# Tuning an antibody Fv against a plasmid stabilization protein

The target is a plasmid stabilization protein from unclassified Elusimicrobiota.

Target sequence: MPSRGLFFSPRSRRDLKALSRRDQEAILSDIESLASGAGLPAPPKVRKLKNVPNLHRLRTGDYRTIFRLTPGGIFILRVVPRKEFERALSRLWT

Starting Fv, numbered sequentially along each chain: VH: DVHLQESGPGLVKPSQSLSLTCYVTGYSITSAAPWTWIRQFPGNKLEWMGYIFFDGYTEYNPSLKNRISITRDTSKNQFFLKLNSVTAEDTASYYCAALVFTSRGNIYYWGQGTTLTVSS VL: QIVLTQSPAIMSASPGEKVTLTCSASSTILKSFLYWYQQKPGSSPKLWIYSASNLASGVPARFSGSGSGTSYSLTISSLEAEDGASYFCHQSFDYPATFGGGTKLEIK

All structures and binding effects described here are computed, not measured.

## CDR-H3 and CDR-H1 around target F7 and F75

The first variant combines VH F101→R in CDR-H3, VL L30→N in CDR-L1 and VL F93→Y in CDR-L3. It is predicted to bind far more weakly than the starting design, which remains the incumbent, or best design so far.

Originally, VH F101 lies against target G5, F7, G72, G73 and F75, VL L30 against target F8, L28 and E32, and VL F93 against target F8. The variant cannot be placed reliably, but making three hydrophobic contacts more polar plausibly costs packing.

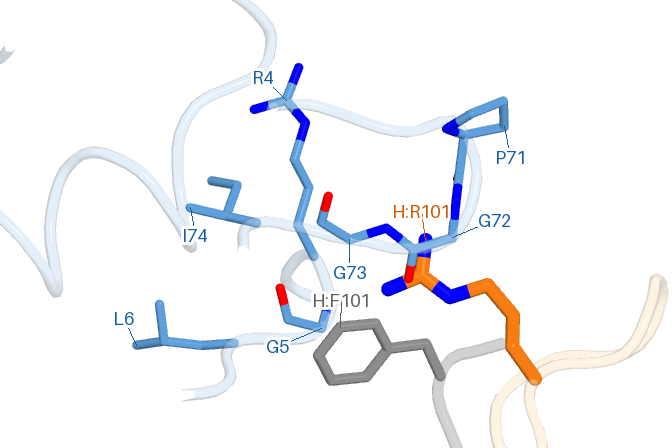
VH F101→R overlaid on the earlier pose near target G5, L6 and G72, with the old side chain gray, the new one orange and target residues blue. Dashes in these pictures mark polar contacts in a single prediction; only those that persist from model to model count as bonds in the text.

Pairing VH A32→L in CDR-H1 with VH T102→G in CDR-H3 is predicted to be beneficial. The leucine keeps alanine's contact with target F75 and also reaches target R68. Glycine, like the threonine before it, only grazes target G72, while VL L30 loses target F8. Added hydrophobic reach or a more flexible loop could account for the gain. Both swaps enter the incumbent.

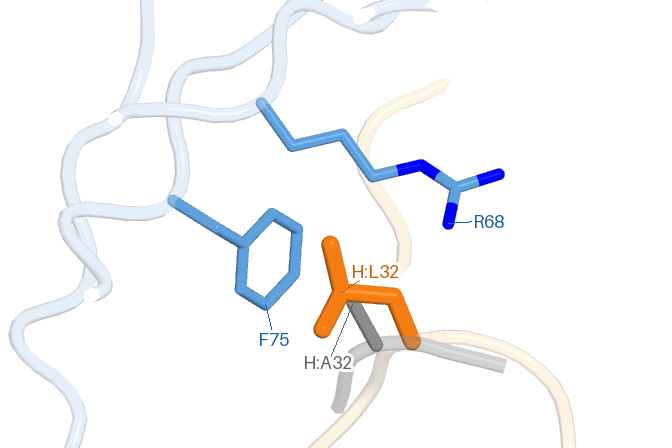
VH A32→L beside target R68 and F75, with the old binder overlaid on the new pose.

## CDR-H1 and the light-chain loops

With VH P34→L in CDR-H1 and VL Y95→F in CDR-L3, the Fv is predicted to bind more weakly. VH 34 still meets target F7, and VL 95 keeps target R13 while adding a backbone hydrogen bond to target K17.

The pose shifts, bringing VH L32 onto target F7, VH F101 onto target I74 and VL L30 onto target F8. However, the salt bridge from VH E59 to target R13 disappears, which may outweigh the extra packing. The incumbent stands.

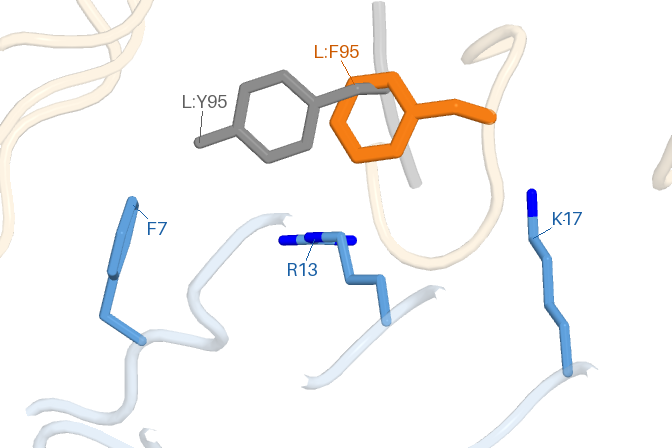
VL Y95→F with target F7, R13 and K17.

The next variant carries VL L30→F and K31→R in CDR-L1, plus VL Y50→E in the framework, and is predicted to be deleterious. VL F30 adds target Q24 to the existing L28 contact, and VL R31 rests on target L28, whereas lysine only brushed target E32. VL E50 gives up tyrosine's faint contact with target P2 and S3.

As the Fv moves, VL F93 gains target F8 and R13, but VL Y95 loses that arginine. These contacts do not clearly explain the decline, and the swaps are dropped.

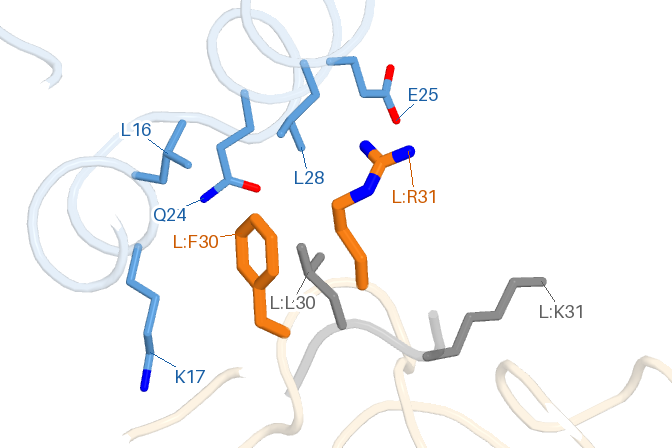
VL L30→F and K31→R near target Q24 and L28, with the old binder overlaid on the new pose.

VH P34→A together with VL S51→D in CDR-L2 is predicted to be strongly deleterious. In the incumbent, the proline sits against target F7 and the serine lightly touches target S3. No dependable pose emerges for the variant. Losing proline's rigidity or adding an unpaired charge could be responsible, and neither swap is kept.

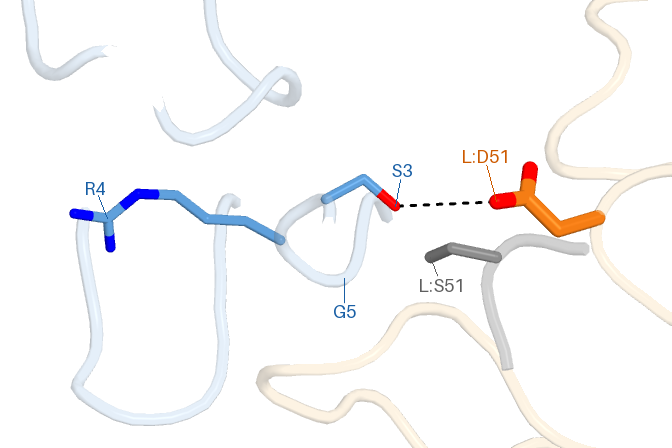
VL S51→D with target S3, R4 and G5.

A variant with VH L32→A, VH G102→D and the CDR-L2 swap VL N54→K is predicted to bind more weakly. It removes the leucine that covers target R68 and F75, puts a charge near target G72, and replaces the asparagine that hydrogen-bonds to target S3. Its placement is too uncertain to show new contacts, and the incumbent is unchanged.

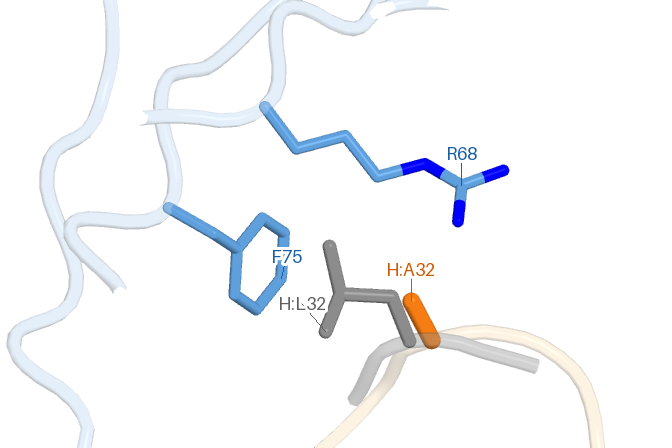
VH L32→A overlaid on the earlier pose beside target R68 and F75.

## The heavy-chain loops along target S3 to P10

VH P34→L and VL Y95→F return, now with VH F53→L in CDR-H2, and this variant is predicted to bind more tightly. VH F53 spanned target F7, S9, P10 and F75, whereas the smaller leucine keeps only F7 and P10. VH L34 now just skims target F7, and VL F95 stays on target R13.

The pose shifts so that VH L32 meets target F7, and CDR-H3 forms backbone-to-backbone hydrogen bonds from VH G102 to target G5 and from VH G105 to target S3. The other two swaps were unfavorable without VH F53→L, so it makes the difference in this combination, perhaps by giving the Fv room to settle. All three are carried forward.

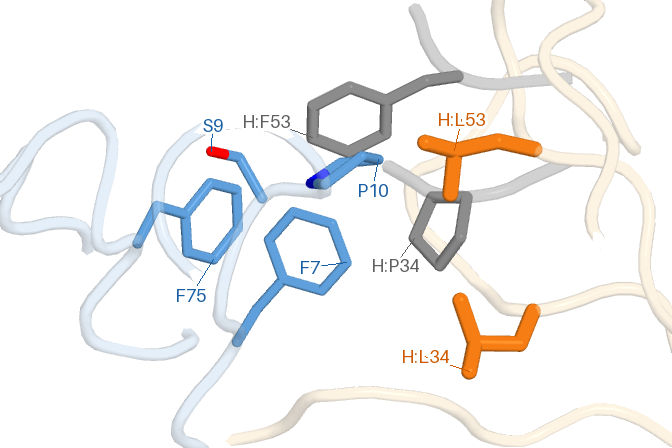
VH F53→L and P34→L with target F7, S9, P10 and F75.

Combining VH S103→P in CDR-H3 with VL I29→V in CDR-L1 is predicted to be beneficial. The contacts do not show why: VH 103 stays loosely beside target S3, R4, P71 and G72, and VL 29 has no lasting contact before or after. Proline restricts the backbone and might steady the loop, though valine could also contribute. Both join the incumbent.

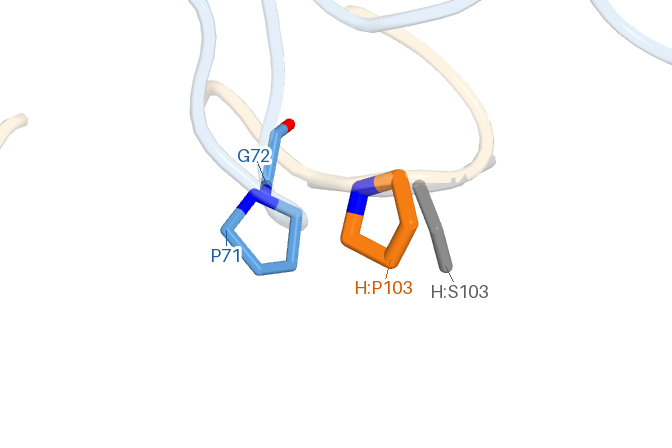
VH S103→P near target P71 and G72.

## The surfaces facing target F8, P10 and K17

VH Y57→I in CDR-H2 with VL F33→N in CDR-L1 is predicted to bind far more weakly. The tyrosine lay against target P10, where isoleucine finds no stable contact. The phenylalanine covered target L6 and F8, while asparagine merely brushes L6 and F7.

Elsewhere, VH L34 and F54 gain packing, but VH L32, L53 and F101 lose target F7, P10 and L6, respectively. The broad aromatic faces probably supply surface that the replacements cannot, and both rings are retained.

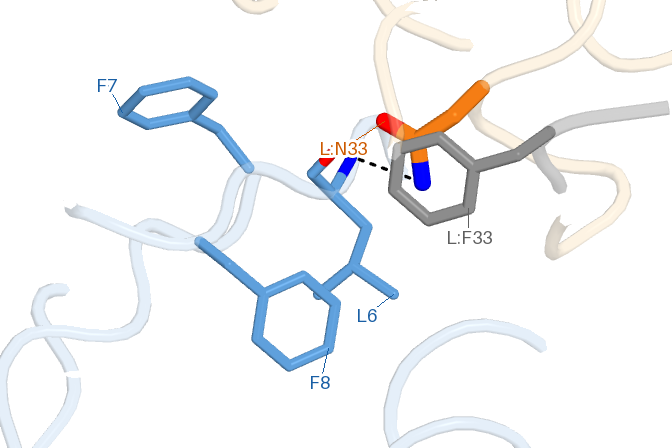
VL F33→N with target L6, F7 and F8.

The CDR-H3 swaps VH G102→Q and G105→D, joined by VL D94→W in CDR-L3, are predicted to be deleterious. VH Q102 loses the backbone pairing with target G5, and VH D105 hydrogen-bonds to target S3 in place of glycine's backbone pairing. Tryptophan trades a salt bridge with target K17 for packing against target L16, K17, Q24 and L28.

VH P103 picks up a backbone bond to target G5, and VH L32 and R104 gain target F75 and P2. These additions apparently do not repay the loss of the glycines or the charge pair, so the incumbent stays.

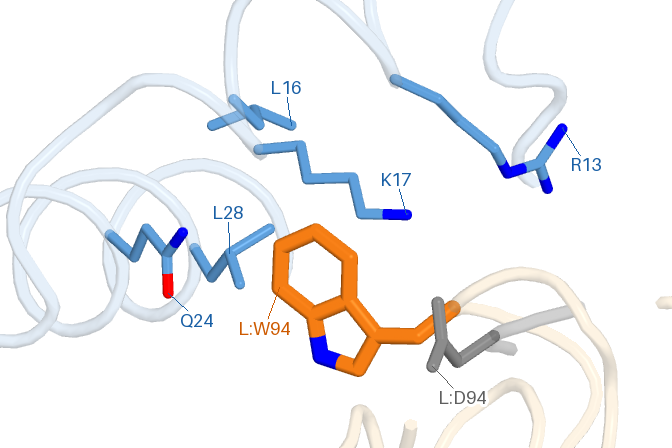
VL D94→W among target L16, K17, Q24 and L28.

## CDR-H3 and its neighbors at target G5 to F8

With VH F54→W in CDR-H2 and VH G102→A and N106→L in CDR-H3, predicted binding is far weaker. In the incumbent, VH F54 has no persistent contact, while VH G102 and N106 hydrogen-bond to the backbone of target G5 and L6. The variant has no trustworthy pose and is set aside. Leucine's side chain cannot form hydrogen bonds, and even alanine may restrict a loop built around glycine.

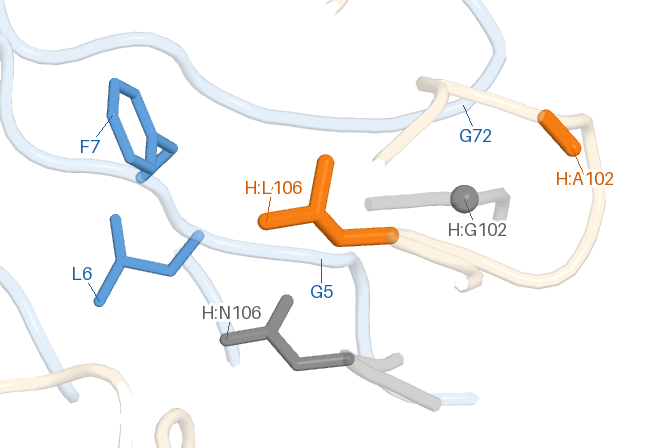
VH N106→L and G102→A with target G5, L6, F7 and G72.

VH L34→S, Y51→F and F101→H, one in each heavy-chain CDR, are together predicted to be strongly deleterious. Serine loses a marginal contact with target F7, and removing the hydroxyl at VH 51 removes its hydrogen bond to target R13. Histidine keeps target F7 but exchanges packing on target L6 for a bond to its backbone. VH F54 also gains target F7. The lost arginine bond and reduced hydrophobic cover may both matter, and none of the swaps is adopted.

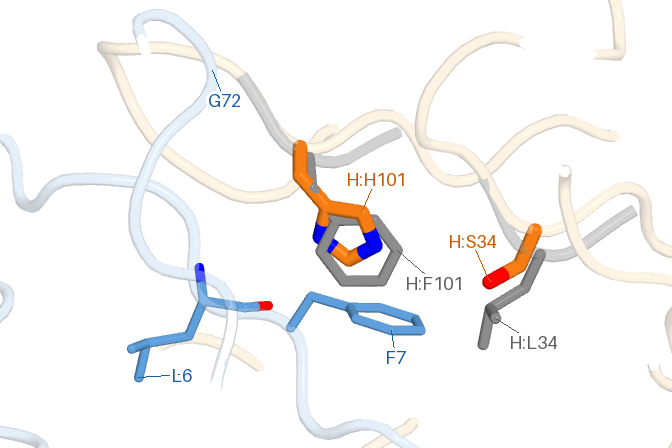
VH F101→H and L34→S with target L6, F7 and G72.

An Fv bearing VH G102→I, VH N106→S and the CDR-L1 swap VL S32→N is predicted to bind much more weakly. The heavy-chain swaps again alter the residues bonded to target G5 and L6, while VL S32 only grazed target L6 and E32. Branched isoleucine may strain the loop and serine may be too short to reach, but there is no reliable pose to confirm this. The incumbent holds.

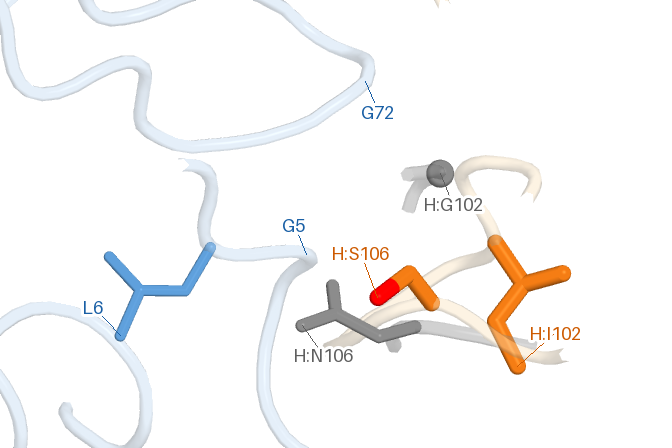
VH G102→I and N106→S overlaid on the earlier pose near target G5, L6 and G72.

VH G102→R with VL L30→G is predicted to be strongly deleterious. A bulky, charged residue replaces the glycine paired with target G5, and the leucine side chain resting on target F8, L28 and E32 is removed. Either could destabilize the interface, although the new contacts cannot be modelled with confidence. Both swaps are discarded.

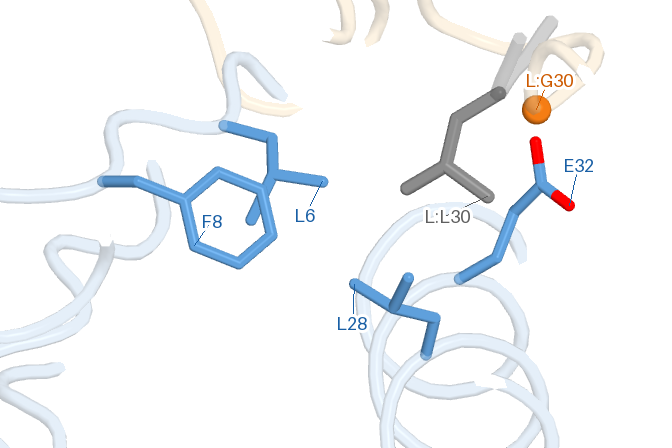
VL L30→G overlaid on the earlier pose near target F8, L28 and E32.

For VH F101→L with VL F33→W, the prediction is much weaker binding. Both phenylalanines touch target L6, with VH F101 also on target F7 and VL F33 on target F8. The replacements are hydrophobic too, yet yield no convincing pose, suggesting that size and shape matter at one or both sites. The incumbent is retained.

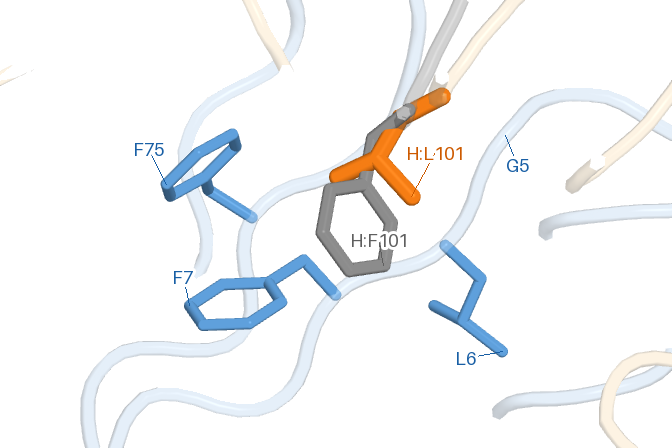
VH F101→L with target G5, L6, F7 and F75.

## The interface as a whole

The best design carries VH A32→L, P34→L, F53→L, T102→G and S103→P, with VL I29→V and Y95→F. It is predicted to bind far more tightly than the start, with moderate confidence in the modelled interface.

Final Fv: VH: DVHLQESGPGLVKPSQSLSLTCYVTGYSITSLALWTWIRQFPGNKLEWMGYILFDGYTEYNPSLKNRISITRDTSKNQFFLKLNSVTAEDTASYYCAALVFGPRGNIYYWGQGTTLTVSS VL: QIVLTQSPAIMSASPGEKVTLTCSASSTVLKSFLYWYQQKPGSSPKLWIYSASNLASGVPARFSGSGSGTSYSLTISSLEAEDGASYFCHQSFDFPATFGGGTKLEIK

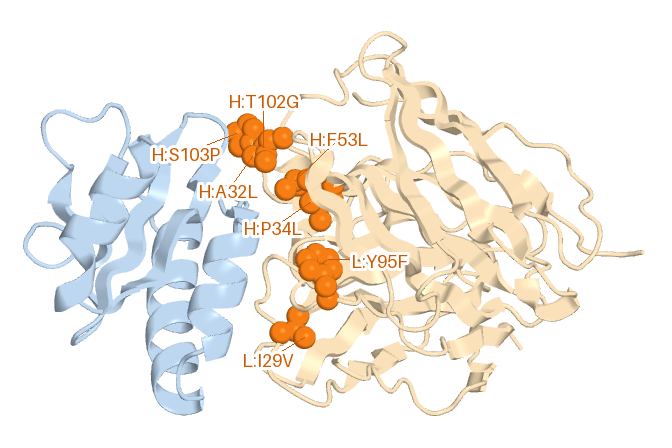
The final complex, with the target pale blue, the binder pale orange and side chains that differ from the start as orange spheres.

The predictions favor hydrophobic cover over target L6, F7, F8 and L28, supplied by phenylalanines at VH 101, VL 33 and VL 93 and leucines at VH 32 and VL 30. Beside target P10, they favor tyrosine at VH 57 and leucine at VH 53, the latter in company with VH L34 and VL F95.

They also favor a CDR-H3 that bonds to the target backbone through VH G102, G105 and N106, with proline at VH 103. The target's basic residues are best matched by polar partners: VH Y51 and E59 for R13, and VL D94 for K17.

Because the swaps come in groups, cautions about single positions are inferences. The predictions argue against resizing the central phenylalanines or making them polar, adding a side chain at VH 102, and trading salt bridges or backbone pairing for extra packing.